# Reading an antibody interface with gamma-glutamylcyclotransferase

The starting design is an antibody Fv whose heavy chain (HC) and light chain (LC) rest against helices and loops of a bacterial gamma-glutamylcyclotransferase. All structures and binding effects here are computed, not measured, and may be mistaken.

Target: MKHPKVWTFFYGSYINLNVLHQVDLVPEHYEVARLNGFDIQIRPLANLVRSDQHCVYGIVATATHDELKRLYAHAEHVLGGVYLPEAVLTVTPDRAIRPALCYISPSMNTKPAANDYIDRIVGPARKFGFPTWYIDRLERFRP

Starting design: VH: EVQLVESGGGLVQPGGSLRLSCAASGFTFSFPQMHWVRQAPGKGLEWVAAIILMNDKTYYADSVKGRFTISADTSKNTAYLQMNSLRAEDTAVYYCSRGYLVSDDVVWGQGTLVTVSS VL: DIQMTQSPSSLSASVGDRVTITCRASQDIGRLLAWYQQKPGKAPKLLIYSASTLQSGVPSRFSGSRSGTDFTLTISSLQPEDFATYYCQQYIKLPWTFGQGTKVEIK

Predicted complex (target, then binder):
Amino acid sequence: MKHPKVWTFFYGSYINLNVLHQVDLVPEHYEVARLNGFDIQIRPLANLVRSDQHCVYGIVATATHDELKRLYAHAEHVLGGVYLPEAVLTVTPDRAIRPALCYISPSMNTKPAANDYIDRIVGPARKFGFPTWYIDRLERFRP
Amino acid sequence: EVQLVESGGGLVQPGGSLRLSCAASGFTFSFPQMHWVRQAPGKGLEWVAAIILMNDKTYYADSVKGRFTISADTSKNTAYLQMNSLRAEDTAVYYCSRGYLVSDDVVWGQGTLVTVSS
Amino acid sequence: DIQMTQSPSSLSASVGDRVTITCRASQDIGRLLAWYQQKPGKAPKLLIYSASTLQSGVPSRFSGSRSGTDFTLTISSLQPEDFATYYCQQYIKLPWTFGQGTKVEIK
């Protein structure tokens, strides 16, 4: 039985498709996207804050609600982060607007990020061709 | 080379206490999580405790809850298991293990033997 | 808690045999299952994760598969170094739970 799919915007370590597969999420479709009106924070985990002066690069990917439930339940037990879905509007490379779910943590104790956690974001970000200035922003979160 | 080395095992009487250490080398001890898993002589593997390194949340098996405390000192790259009110059934080899999100992060130590007997 | 029921508890086999070990989860764990090999006096060694993905450095004679909540480890042609005890483990949530183990012995 085929379950409904939703677009989801990933901006942290889950932009790595191999990681998604290893936690039992296999997107049928994905592409690079930008989310305006937010800024990324990695303290200690990737999260978003509202900002009219910034944008966030990531991957929009299709997922079932069951896949997302498993992913974010697993994230809580592995990463220690609690994330909740919000509706956002992303911009795809062909300038189309793509509505998506975006998981954002409502609270997070500020701590330095781990270097190997940053690597898990920066590596895939480079492979997807995110802008160099954005990669540099990600690198500045290293302790 | 990524390594975990347990220490602190030994012989202890019932009701006693022991503190195990798990020293990490070859990787940053701030991500993802650390576990203790034990194996009684001739028995299978039993998960004991976990700590999520980034937010210090802890989890325990029912068999040890209230008696054991897991902790970590990321500045020393070391996890600890404080074991109080020890019982004969706690006799086991205790392994520390790095939890995994992706397979290349899985690391197990060689274990330290804890024997609880009179 | 998620129970992992592993079978058989032991088996005897000869070098070159095809060996199959099964593990059943008491509830849906997706593909979040690992297989370990353990030799006496040694720590467990990860063989397979995500039900079917070989860990780096593990010989291709090892394979894993999934059907619903049933998982299978297969050794296509048993080698002398493969005589060991094998464990499955779910890692979808805590507490981590392991199968009771399967001892593979020389026939």

Numbering is sequential along each chain, and residues without HC or LC belong to the target. The HC loops cover Val78, Leu79 and Tyr117, with salt bridges to Glu76, Lys111, Asp116 and Arg120. The LC loops meet Val23, Asp24 and the helix bearing Arg70, His74 and His77. Each mutant is compared with the working design, the best so far.

## CDR-H1 and CDR-H2 around Leu79

HC Phe31 lies against Leu79, Asp116, Tyr117 and Arg120, while framework residue LC Tyr49 grazes Gln22. Is a mutant with HC Phe31 to Glu and LC Tyr49 to Lys a better binder than the start?

No, it is predicted to be poorer and is dropped. It cannot be placed reliably on the target. Losing the aromatic packing may hurt, but either edit could be responsible.

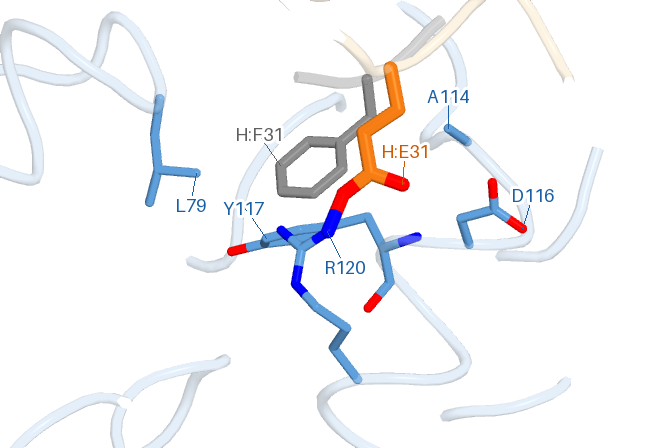
HC Phe31 to Glu near Leu79, Asp116 and Tyr117, with the old side chain gray, the new one orange and target residues blue. Here and below, any dashes link polar atoms that lie close in one sampled model; the text counts only contacts that most of the models share.

HC Asn55 hydrogen-bonds to the backbone of Gly80, in a target loop. Does HC Asn55 to Glu make a better or a worse binder?

A far worse one, by prediction, so asparagine stays. No dependable pose emerges, but a carboxylate may be costly to strip of water beside this loop.

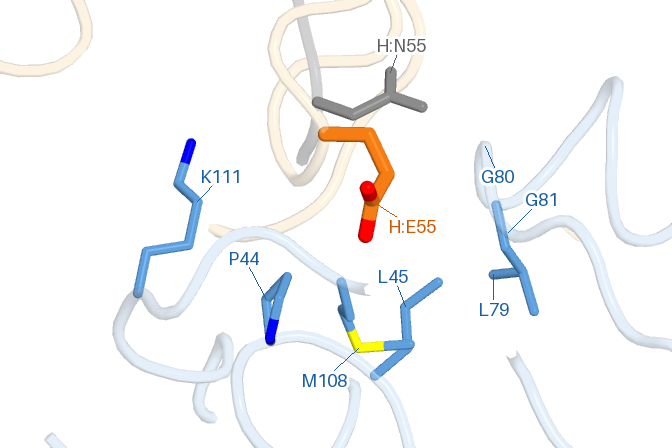
HC Asn55 to Glu near Pro44, Leu45 and Gly80.

What does HC Asn55 to Asp, which preserves the shape of the side chain meeting Gly80, do to the interaction?

It greatly loosens the predicted interaction and is discarded, again with an uncertain pose. Since both acids fare badly, charge is a likelier cause than length.

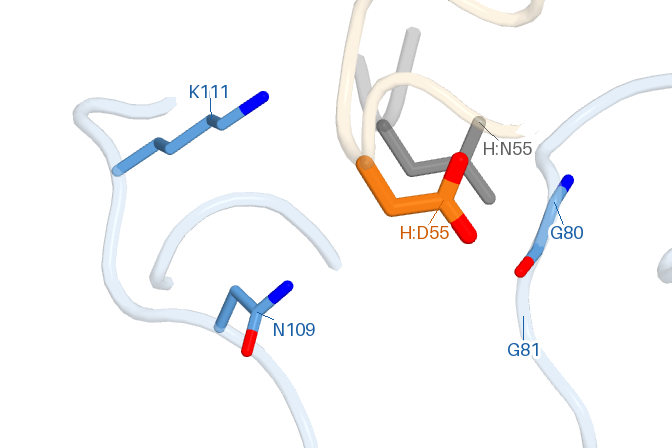
HC Asn55 to Asp near Gly80, Gly81 and Lys111.

HC Met54 nestles against Pro44, Leu45 and Tyr117, and its backbone hydrogen-bonds to Lys111. Does HC Met54 to Ser improve on the working design?

Yes, it is the better predicted binder and is carried forward. Serine still touches Leu45 and hydrogen-bonds to the Leu79 backbone. Elsewhere, HC Ile52 reaches His77 and LC Leu32 reaches Gln22, while HC Phe31 leaves Arg120. A small hydroxyl-bearing side chain may let the loop settle more comfortably.

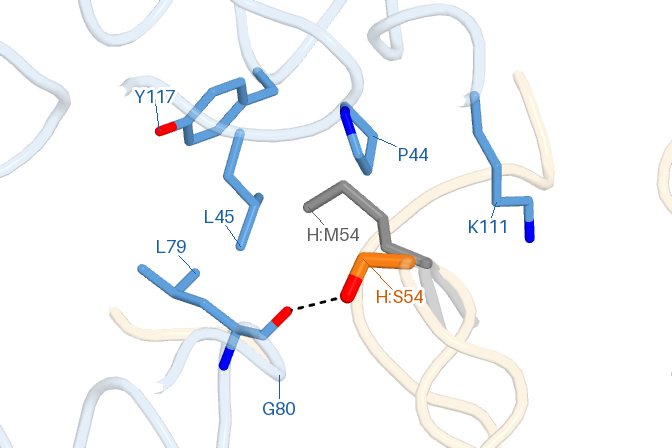
HC Met54 to Ser near Pro44, Leu45 and Leu79.

HC Phe31 now contacts Leu79, Ala114, Asp116 and Tyr117, and HC Asp105 in CDR-H3 forms a salt bridge with Arg120. Do HC Phe31 to Glu and HC Asp105 to Tyr together make a better or a worse binder?

A much worse one is predicted, with no trustworthy pose, and neither edit is kept. An acid near Asp116 and the removal of a salt bridge are both plausible costs, which this mutant cannot separate.

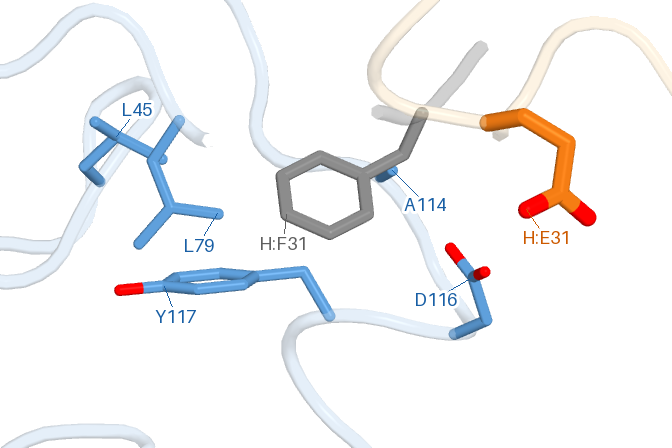
HC Phe31 to Glu near Leu79, Ala114, Asp116 and Tyr117.

What happens to the interaction when HC Asn55 to Met removes the amide that bonds to Gly80?

Nothing notable: predicted binding holds, and the working design stands. Methionine fits against Pro44, Leu45, Gly80 and Met108, and HC Lys57 takes up a bond to the Gly80 backbone. HC Ile52 and HC Ser54 lose some packing, perhaps offsetting the gains. The amide therefore looks replaceable, which supports charge as the trouble with the acids.

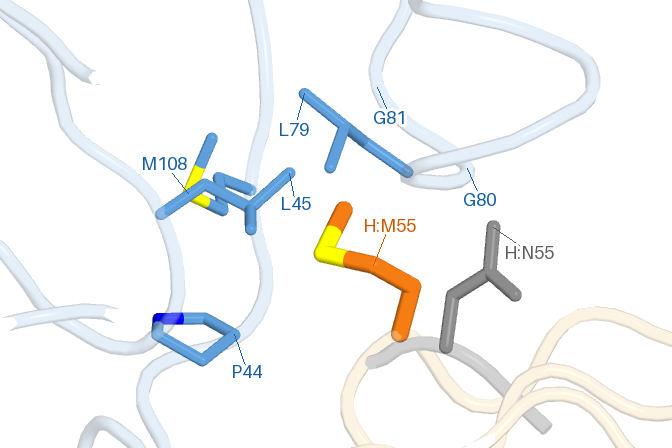
HC Asn55 to Met near Pro44, Leu45, Gly80 and Met108.

## CDR-H3 and its neighbors along the helices

HC Asp104 only brushes Arg120, whereas LC Leu32 in CDR-L1 sits against Gln22, Val23 and His74. Is the mutant with HC Asp104 to Leu and LC Leu32 to Asp a better binder?

No, it is computed to be far poorer and is set aside. Its placement is unresolved. Putting a charge against Val23 could be costly, though so could removing one near Arg120.

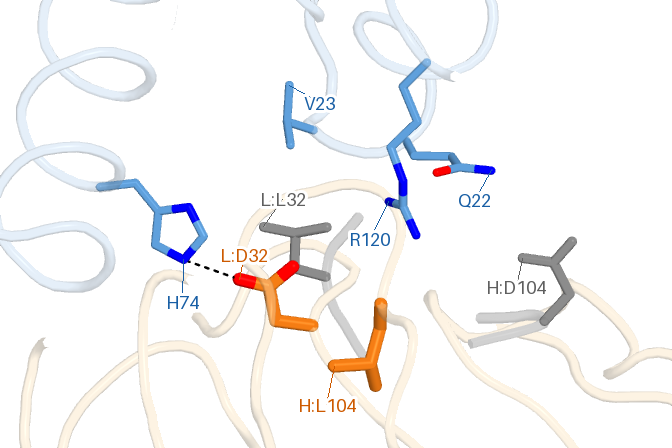
LC Leu32 to Asp and HC Asp104 to Leu, with Gln22, Val23, His74 and Arg120.

HC Asp105 pairs with Arg120. What does HC Asp105 to Gln do to the interaction?

Very little in the prediction, so aspartate remains. Glutamine keeps only a glancing contact with Arg120, and HC Ile52 leaves His77. The salt bridge seems dispensable, as is common where water competes for the charges.

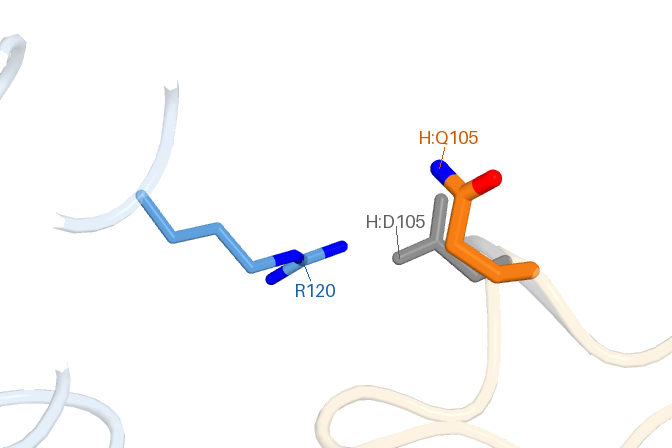
HC Asp105 to Gln beside Arg120.

HC Pro32, in CDR-H1, scarcely reaches Val78. Does HC Pro32 to Tyr give a better binder?

No, the prediction is far poorer, without a reliable pose, and proline stays. Proline may hold the loop in shape, or tyrosine may simply lack room.

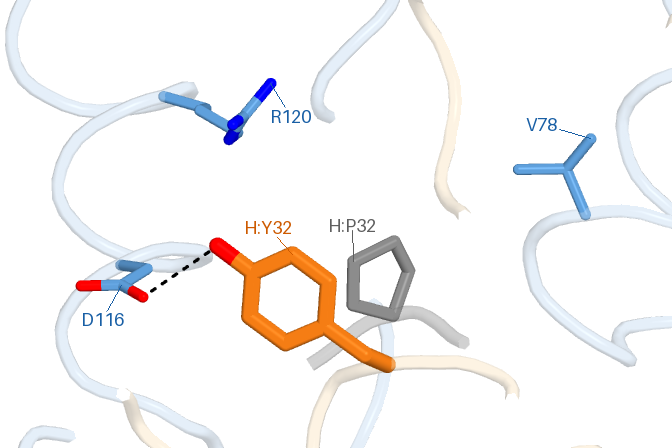
HC Pro32 to Tyr near Val78, Asp116 and Arg120.

## CDR-L1 beside Val23 and Asp24

LC Gly30 makes only faint contact with Asp24 and Arg70. Does LC Gly30 to Ala make the binder better or worse?

Better, as modelled, and this becomes the working design. Alanine rests on Val23 and Asp24, although packing is lost between LC Arg31 and Asp24, LC Lys93 and His77, and HC Leu101 and Val78. The methyl group may fill a small gap and steady the loop.

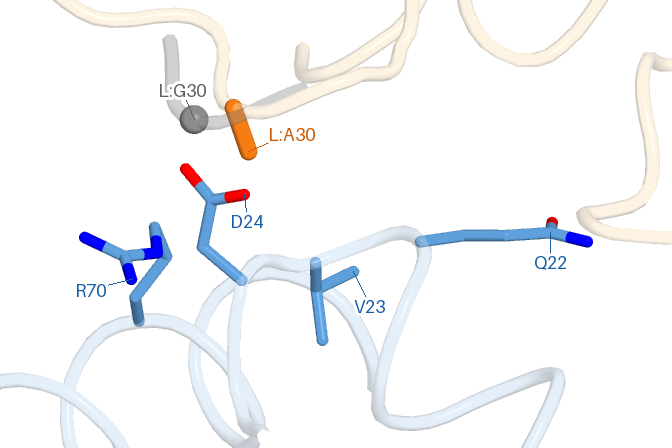
LC Gly30 to Ala near Val23, Asp24 and Arg70.

With that alanine against Val23 and Asp24, what does LC Ala30 to Glu do to the interaction?

It sharply loosens the predicted interaction, so alanine is retained. Glutamate keeps both contacts and forms a salt bridge with Arg70, but LC Asp28 loses its own bridge to that arginine. The likely result is a mere exchange of partners, with extra negative charge crowded beside Asp24.

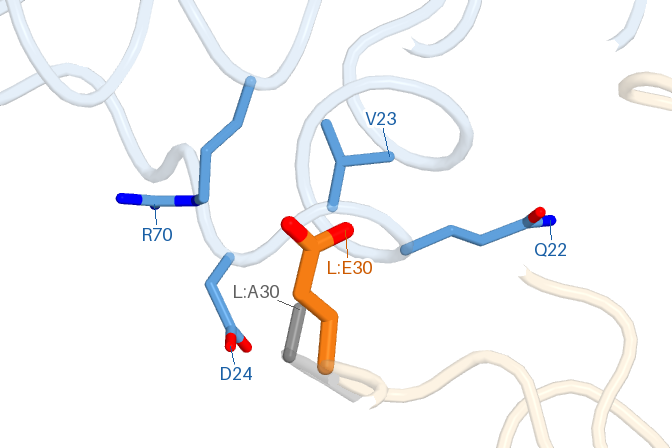
LC Ala30 to Glu near Val23, Asp24 and Arg70.

## Across the HC and LC loops

HC Ser30 in CDR-H1 skims Ala114. Is the HC Ser30 to Thr mutant a better binder?

No, the two are predicted to be on par, and serine stays. Threonine touches Ala114 just as lightly, so its added methyl apparently finds little to do.

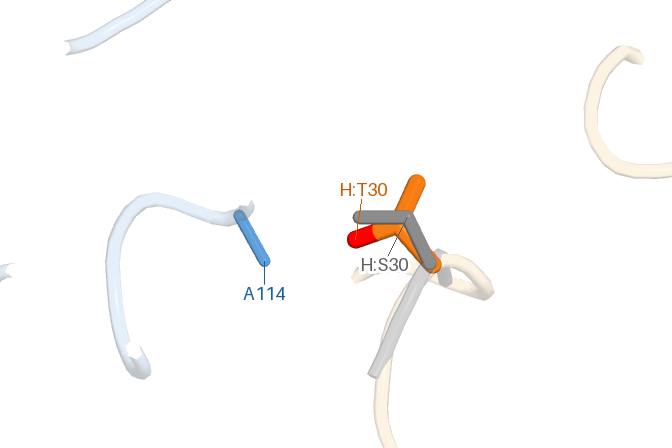
HC Ser30 to Thr beside Ala114.

HC Ile52 in CDR-H2 leans on His77, and LC Ala30 on Val23 and Asp24. Do HC Ile52 to Phe and LC Ala30 to Ser make a better or a worse binder?

A worse one, by prediction, and both edits are dropped. Phenylalanine spreads across His77, Val78, Leu79 and Gly80, serine keeps Val23 but not Asp24, and LC Asp28 loses its bridge to Arg70. The broader contact does not pay off, and which edit is at fault is unclear.

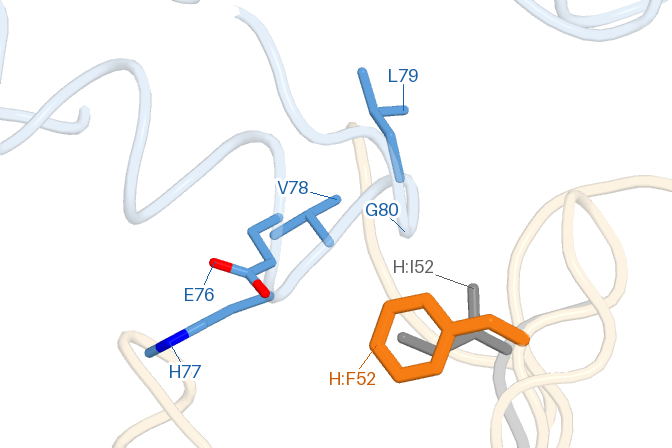
HC Ile52 to Phe near His77, Val78, Leu79 and Gly80.

LC Arg31 now lies along His21 and Gln22, with a hydrogen bond between its backbone and that of Gln22. What does LC Arg31 to Leu do to the interaction?

The modelled interaction holds, and the edit is not adopted. Leucine reproduces those contacts, suggesting that the backbone matters more here than the charge.

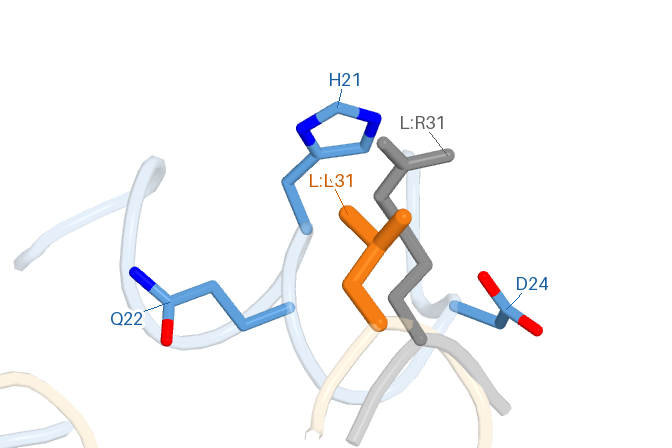
LC Arg31 to Leu near His21, Gln22 and Asp24.

HC Asn55 still bonds to the Gly80 backbone, while LC Lys93 in CDR-L3 hardly meets His77. Do HC Asn55 to Met and LC Lys93 to Phe improve on the working design?

Yes, this is the better predicted binder, and both edits are kept. Methionine again covers Pro44, Leu45, Gly80 and Met108, and phenylalanine lies on Ala73, His74 and His77. HC Ser54 loses its bond to Leu79 but touches Pro44, and HC Arg98 loses its bridge to Asp116. Methionine alone was neutral earlier, hinting that the ring helps by covering the histidines. However, that was a different working design, and phenylalanine is never tried alone.

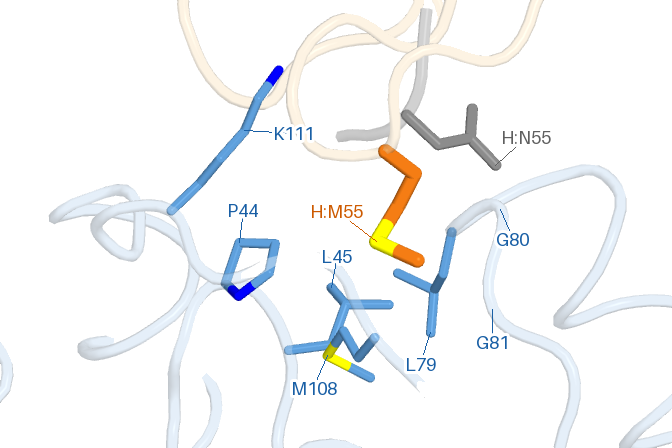
HC Asn55 to Met among Pro44, Leu45, Gly80 and Met108.

## The whole interface

The best design carries HC Met54 to Ser, HC Asn55 to Met, LC Gly30 to Ala and LC Lys93 to Phe. It is predicted to bind far better than the start, with a confidently modelled interface.

Final design: VH: EVQLVESGGGLVQPGGSLRLSCAASGFTFSFPQMHWVRQAPGKGLEWVAAIILSMDKTYYADSVKGRFTISADTSKNTAYLQMNSLRAEDTAVYYCSRGYLVSDDVVWGQGTLVTVSS VL: DIQMTQSPSSLSASVGDRVTITCRASQDIARLLAWYQQKPGKAPKLLIYSASTLQSGVPSRFSGSRSGTDFTLTISSLQPEDFATYYCQQYIFLPWTFGQGTKVEIK

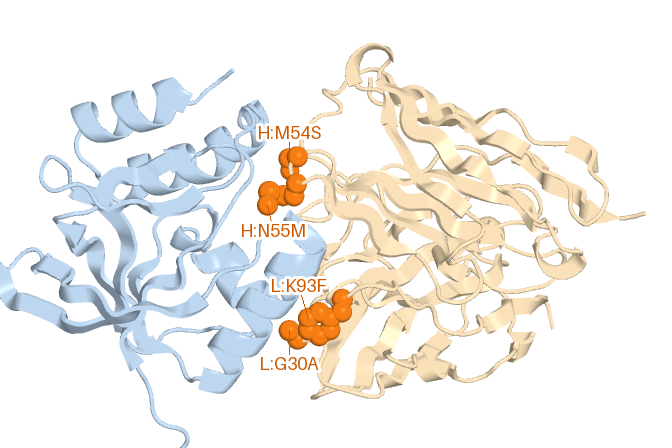
The final complex, with the target pale blue, the binder pale orange and side chains that differ from the start as orange spheres.

The predictions favor mostly uncharged side chains sized to their sites. In the heavy chain, that means aromatic HC Phe31 against Leu79 and Tyr117, HC Pro32 retained beside it, small HC Ser54, and methionine or asparagine at HC position 55. In the light chain, they favor small LC Ala30 and hydrophobic LC Leu32 around Val23, with LC Phe93 over His74 and His77, at least alongside HC Met55.

The charges of HC Asp105 and LC Arg31 appear optional. The predictions argue against acids at HC position 55 and LC position 30, even where a salt bridge forms, and against tyrosine at HC position 32. Paired edits suggest, less firmly, avoiding acids at HC position 31 and LC position 32, and extra bulk at HC position 52.